User: What surface does my 72-residue minibinder cover on its target, an MmcQ/YjbR family DNA-binding protein from Bacteroidota?

Target: MEEQYFNEIRKRFCSNATEIEEGKMMSFEAIKYKRKVFAFFTGNKKMVFKLGKEFNPDTQDFDINVFNPYVKRAPFNGWFEVPYSAKEYWPTLTEKSLSLLKSEM

Starting binder: MLSKKEQEELRKKFRSLFLADLRDHYRDEDVSEEELEAMATDFIDSLVSRLGEPDEDDYRDALYEFFLRYFA

Modelled complex:
């Protein structure tokens, strides 16, 4: 189940560092580092990751697309969504987004 | 076009959602509930003033923009 696997990933990351904690992104379950959200689980059963403006999803060999939550606006750059069909990449992308957030702080 | 009742229902819905985000973000901070309520009211009132009659998509987009800009 998609949400169950997200919860396993979140629990693993939270257990490895006190600065990593569960949180919310609006109504969605999320993972935070020092109060900033870097990954979350959407109602479309996908994970969303902060990977940065220079990340190119088109060069990846798995299903990953720009995350665009907006209806009336162009996307907020630097966030990407990955479906459960590519769940083998979820843990690695969680680590990558955490590393990015740490480098920006 | 939304009725006045529908407009007020949307305003209440999204103020509540935004307030929940504020509570989660500031949960370990020395910020009173009164301050969080004021921040939520100010954000929503400013949005309504700027747009006049924001629809559900306007509210949702504004909350996403705020969250991604300041809490992520």
């Amino acid at each position: 189940m998609e949400e169950q696997y997200f919860n396993e990933i979140r629990k693993r990351f939270c257990s490895n560092a006190t600065e990593i904690e569960e949180g919310k992104m609006m109504s969605f379950e999320a993972i935070k580092y020092k109060r900033k959200v870097f990954a979350f689980f959407t109602g479309n059963k996908k994970m969303v990751f902060k990977l940065g403006k220079e990340f190119n999803p088109d060069t990846q060999d798995f299903d990953i697309n720009v995350f665009n939550p907006y209806v009336k606006r162009a996307p907020f750059n630097g966030w990407f969504e990955v479906p459960y069909s590519a769940k083998e990449y979820w843990p690695t992308l969680t680590e990558k987004s955490l590393s990015l957030l740490k480098s920006e702080m | 076009m939304l009725s006045k009742k529908e407009q007020e229902e949307l305003r209440k819905k999204f103020r509540s959602l935004f307030l929940a985000d504020l509570r989660d973000h500031y949960r370990d901070e020395d910020v009173s509930e009164e301050e969080l309520e004021a921040m939520a009211t100010d954000f929503i009132d400013s949005l309504v003033s700027r747009l006049g009659e924001p629809d559900e998509d306007d509210y949702r987009d504004a909350l996403y923009e705020f969250f991604l800009r300041y809490f992520a």

Expert: It covers a hydrophobic patch that includes target M25, M26, V37, Y70, F76 and W79, bordered by the positively charged K24, K32, R35, K72 and R73. The binder's third helix lies across the patch, while its first helix and the following loop run along one edge. All structures and outcomes here are computed, so experiments could show something different.

User: I'm worried A72Y might wreck binding. Should I be?

Expert: Yes, binding is predicted to worsen greatly. A72, the binder's last residue, rests against target V37 and W79. The tyrosine cannot be placed with confidence, so its contacts are unknown, though the ring may be too large for this spot.

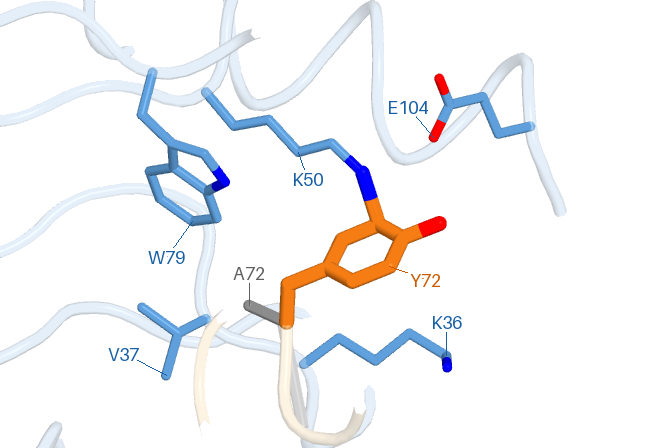
A72Y beside target V37 and W79, with the old side chain gray, the new one orange and target residues blue. Only one of the repeated predictions is pictured each time, with dashes for its possible hydrogen bonds; the text goes by what most predictions agree on, which may be fewer bonds.

User: Does D57K disrupt association with the target?

Expert: Yes, the predicted association is weaker. Either residue in this third-helix position touches target V71, but with lysine, binder D61 loses contact with target R73. A positive charge may be unwelcome beside a target loop carrying K72 and R73.

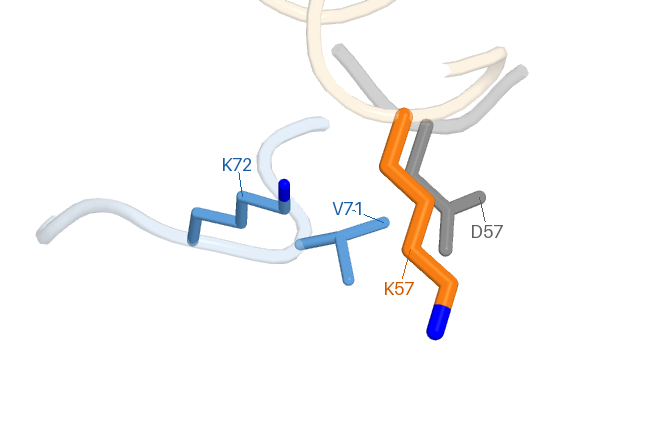
D57K with target V71 and K72.

User: Would the E29D variant outcompete the starting design?

Expert: Yes, it is predicted to, and it becomes the best design so far. In the loop after the binder's first helix, E29 lies against target R35 and forms a salt bridge with it. The shorter aspartate keeps the bridge without the packing. It may give up less flexibility on pairing, but the contacts alone don't explain the gain.

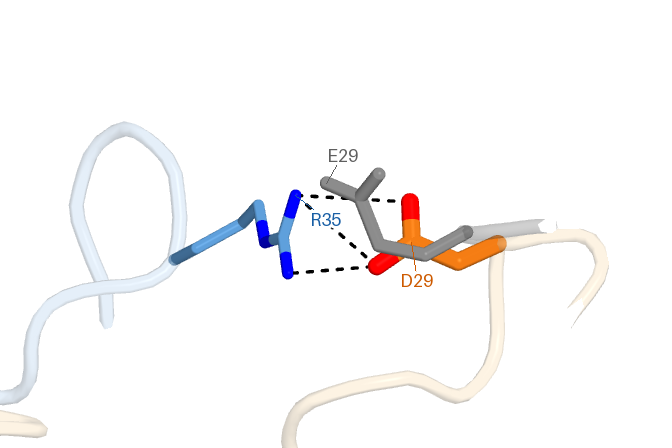
E29D with target R35.

User: With D29 kept, is F67Y in the binder a favourable swap?

Expert: No, it is predicted to be strongly unfavourable. The third-helix phenylalanine sits against target K24, M25 and V37, whereas tyrosine meets M25 and M26. Binder D21 and D24 also lose their hydrogen bonds to the backbone of target M26 and K24. Making room for a polar hydroxyl may unsettle the neighbouring first helix.

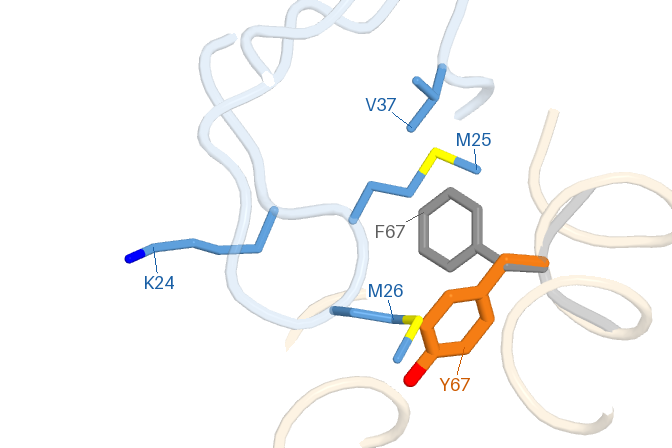
Binder F67Y with target K24, M25, M26 and V37.

User: Should I worry that Y64W might spoil binding?

Expert: No, it is expected to enhance binding, and it joins D29 in the best design so far. On the third helix, Y64 touches target M25, M26, P69 and Y70. Tryptophan keeps these and also reaches target F28, F40 and F67, so its larger ring probably fills the hydrophobic hollow better. The gain comes even though binder F67 loses touch with target K24 and V37.

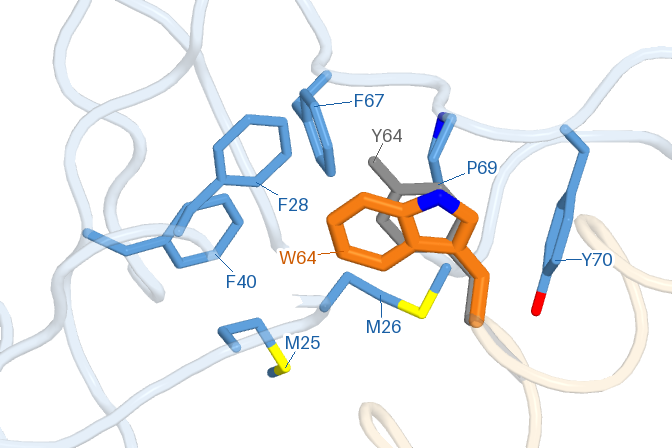
Y64W among target M25, M26, F28, F40, F67, P69 and Y70.

User: Does E65D disrupt the association?

Expert: No, the modelled association is about the same, so E65 stays. Both acids reach from the third helix to target Y70 and R73, forming a salt bridge with the latter. Aspartate adds a hydrogen bond to Y70 without a clear benefit.

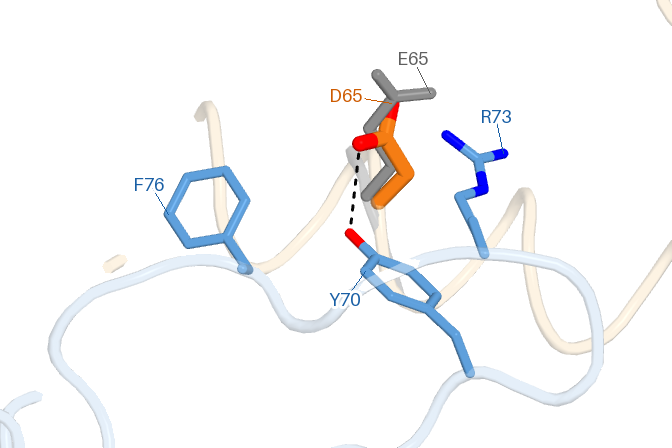
E65D with target Y70, R73 and F76.

User: Would the D21R variant outcompete the best design so far?

Expert: Yes, the predictions suggest it would, and R21 is carried forward with D29 and W64. On the first helix, D21 touches target M26 and hydrogen-bonds to the backbone of M26 and S27. Arginine keeps the M26 bond and lies along target K24, which binder D24 releases, while binder H25 gains contact with target R35. Arginine's long stem and hydrogen-bonding tip may fit well enough to offset the like charge of K24.

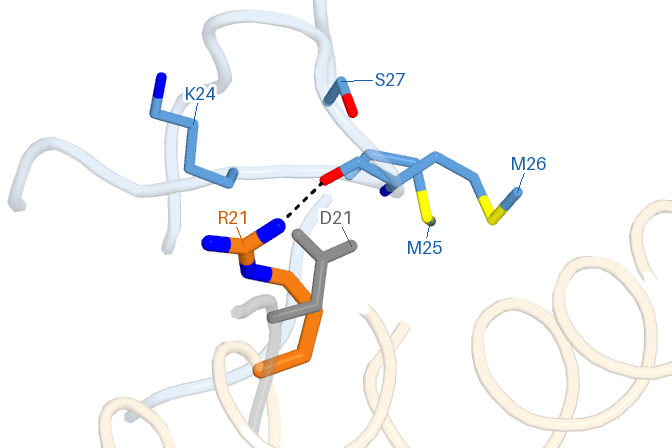
D21R with target K24, M25, M26 and S27.

User: Is E65D favourable now that the binder has R21?

Expert: It is predicted to be neutral again, and E65 stays. Aspartate gains the hydrogen bond to target Y70 and keeps the salt bridge with target R73, though it no longer rests against that arginine. The charge seems to matter more than the length.

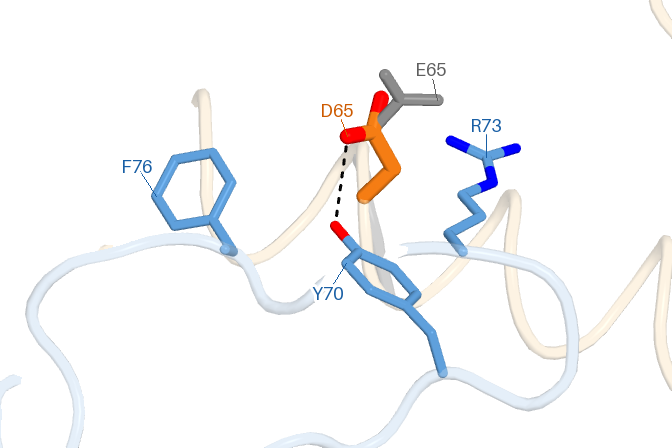
E65D shown with target Y70, R73 and F76.

User: I'm worried R69M could damage binding. Should I be?

Expert: No, it seems to leave predicted binding alone, and R69 is retained. Both side chains lean from the third helix onto target F76. That contact probably needs only a stretch of hydrocarbon, which either can supply.

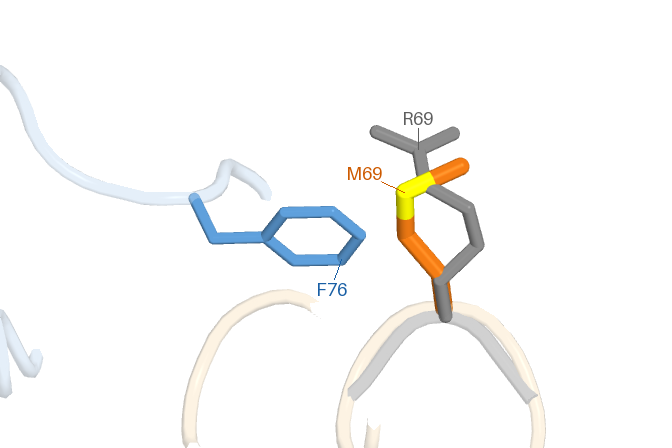
R69M with target F76.

User: Does F66Y interfere with association?

Expert: No, the computed association is essentially unaffected, and F66 stays. Although it lies on the third helix, neither ring makes a lasting contact with the target. That may be why a hydroxyl is tolerated here but costly at the next position.

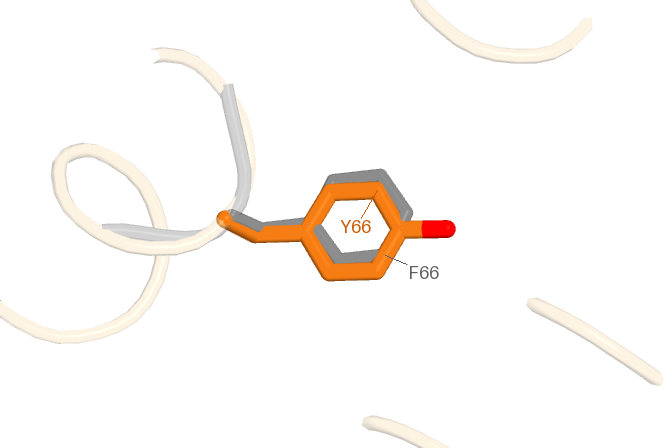
F66Y, with no target residue near enough to be drawn.

User: Would the D61L variant beat the best design so far for the target?

Expert: No, it is predicted to lose. From the third helix, D61 touches target Y70 and R73 and hydrogen-bonds to the backbone of V71 and K72. Leucine touches R73 and F76, but its side chain cannot make those bonds. Binder D55, D57 and D58 also lose contacts with target V71 or K72, suggesting that the aspartate holds this target loop in place.

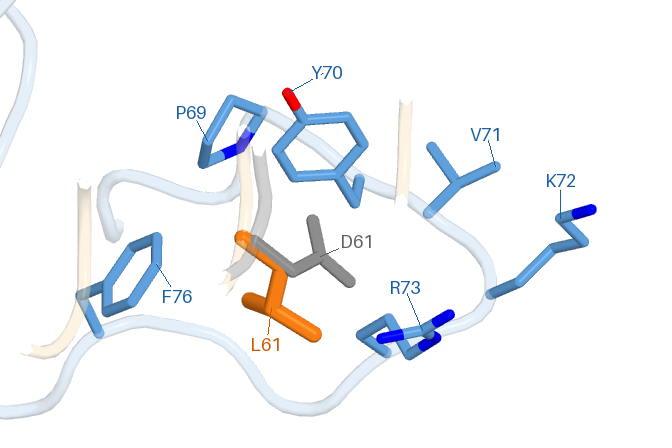
D61L with target Y70, V71, K72, R73 and F76.

User: Is L17I a favourable swap?

Expert: No, it is unfavourable for predicted binding. L17 reaches from the first helix to target M26, while isoleucine has no consistent target contact. The two are the same size, so branching closer to the backbone probably puts the methionine out of reach.

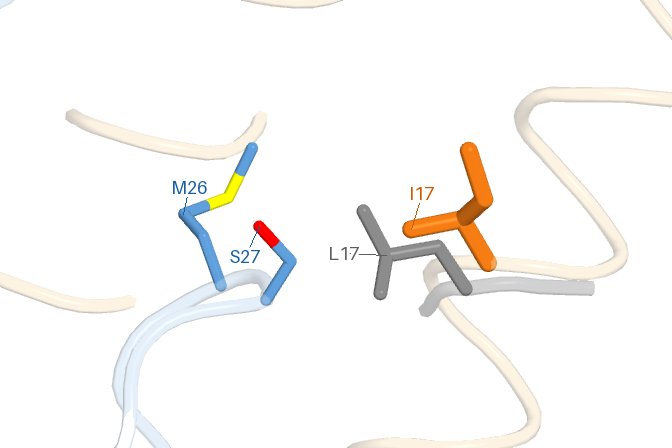
L17I with target M26 and S27.

User: Should I be concerned about L63F?

Expert: Yes, binding is predicted to worsen. Either third-helix residue touches target M26, but with phenylalanine, binder L17 loses that methionine. Binder R21 moves against M26, losing its bond to the M26 backbone and its contact with target K24. The bulkier ring may crowd this group.

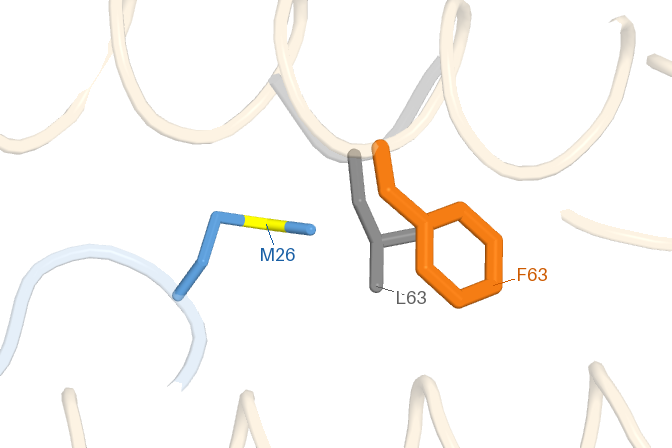
L63F with target M26.

User: Does L68Y disrupt association with the target?

Expert: Yes, the predicted disruption is large. On the third helix, L68 nestles against target F76 and W79. Tyrosine also reaches target F67 and P69, but binder L17 loses target M26, and binder R21 trades its backbone bond and K24 contact for packing against target M26 and S27. The larger, more polar side chain may shift how the binder sits, costing more than its new contacts repay.

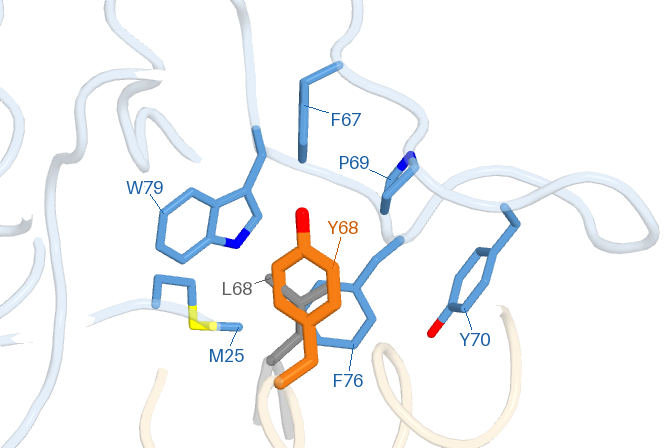
L68Y with target F67, P69, F76 and W79.

User: Would the R21K variant outcompete the best design so far?

Expert: No, it is expected to lose by a wide margin. Lysine touches target M26 but lacks arginine's backbone bond there and its contact with target K24. Binder L17 also loses M26, and the bonds from binder D24 to target K32 and from binder H25 to target R35 disappear. Positive charge alone appears insufficient, which points to arginine's reach and hydrogen-bonding geometry.

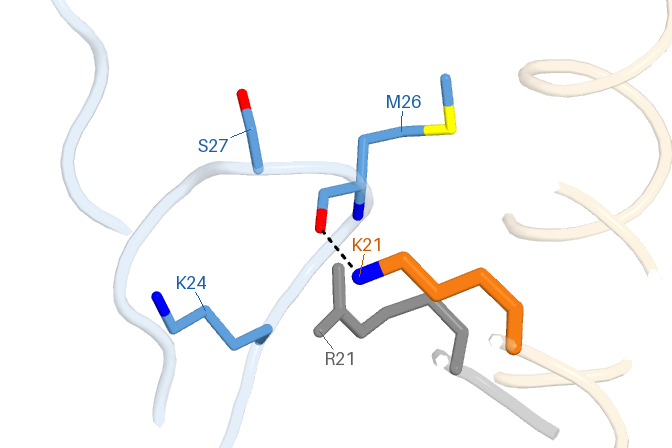
R21K with target K24, M26 and S27.

User: Could you say whether E65R is favourable?

Expert: It is predicted to be unfavourable. Glutamate's salt bridge with target R73 and contact with Y70 give way to a bond to the backbone of target A74 and contact with F76. Binder D58 now pairs with R73, while binder D55 loses its bridge to target K72. Given that aspartate is tolerated, this position seems to prefer an acid.

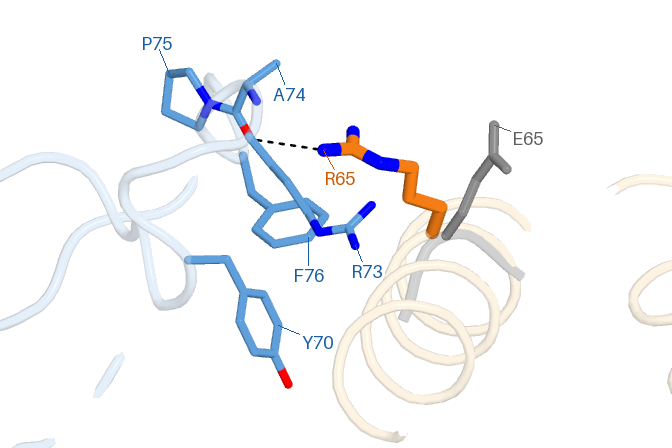
E65R with target Y70, R73, A74 and F76.

User: I'm worried R21Y might hurt binding. Should I be?

Expert: Yes, modelled binding is weaker. Tyrosine lies against target M26 and S27 without arginine's backbone bond or its contact with target K24. Binder L17, D24 and H25 also lose contacts with target M26, K32 and R35, respectively. The ring's packing apparently cannot make up for them.

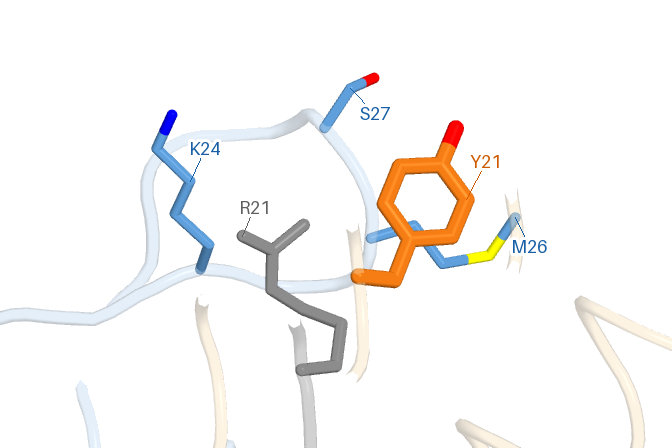
R21Y with target K24, M26 and S27.

User: Does R21H disrupt the association?

Expert: Yes, association is predicted to suffer. Histidine touches target M26 but, perhaps because it is shorter, misses the backbone bond and target K24. Binder H25 no longer rests on target R35, and binder L17 loses M26, as it does with lysine and tyrosine here.

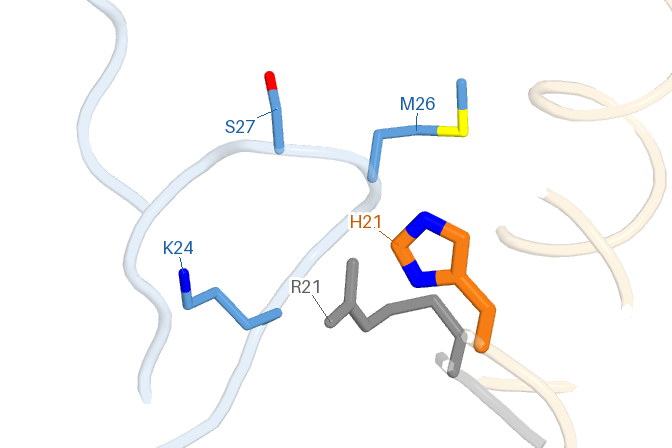
R21H with target K24, M26 and S27.

User: Would the A62V variant outcompete the best design so far?

Expert: Plausibly not, since they are predicted to be evenly matched, and A62 stays. Both residues only graze target R73 from the third helix, so the extra bulk probably has little to act on.

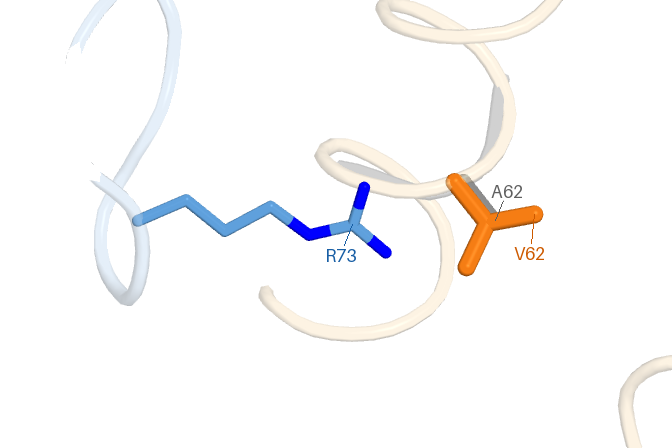
A62V with target R73.

User: Which design comes out best overall?

Expert: The one carrying D21R, E29D and Y64W. It is predicted to bind far better than the starting design, and its interface is modelled with confidence.

Final binder: MLSKKEQEELRKKFRSLFLARLRDHYRDDDVSEEELEAMATDFIDSLVSRLGEPDEDDYRDALWEFFLRYFA

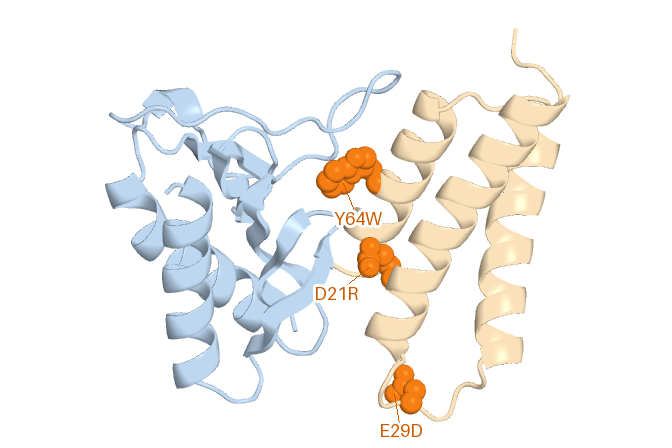
The whole final complex, with the target pale blue, the binder pale orange and the side chains from D21R, E29D and Y64W as orange spheres.

User: What does this target want from a binder?

Expert: The predictions favour a closely fitted hydrophobic centre. Tryptophan at binder position 64 reaches into the hollow lined by target F28, F40 and F67. Around it, binder L17, L63 and F67 surround target M26, while binder L68 and A72 cover target W79.

At the edges, they favour acids facing the target's positive side chains: binder D24 with K32, D29 with R35, D55 and D58 with K72, and either acid at 65 with R73. They also favour hydrogen bonds to the target's backbone, from aspartate at binder position 61 and arginine at 21. Binder positions 62, 66 and 69 tolerate the swaps tried.

The predictions argue against larger rings or added hydroxyls at binder positions 63, 67, 68 and 72, isoleucine at 17, leucine at 61, positive charge at 57 or 65, and lysine, tyrosine or histidine in place of R21. They favour extra bulk where there is a hollow to fill and the neighbouring contacts around target M26 and K72 survive.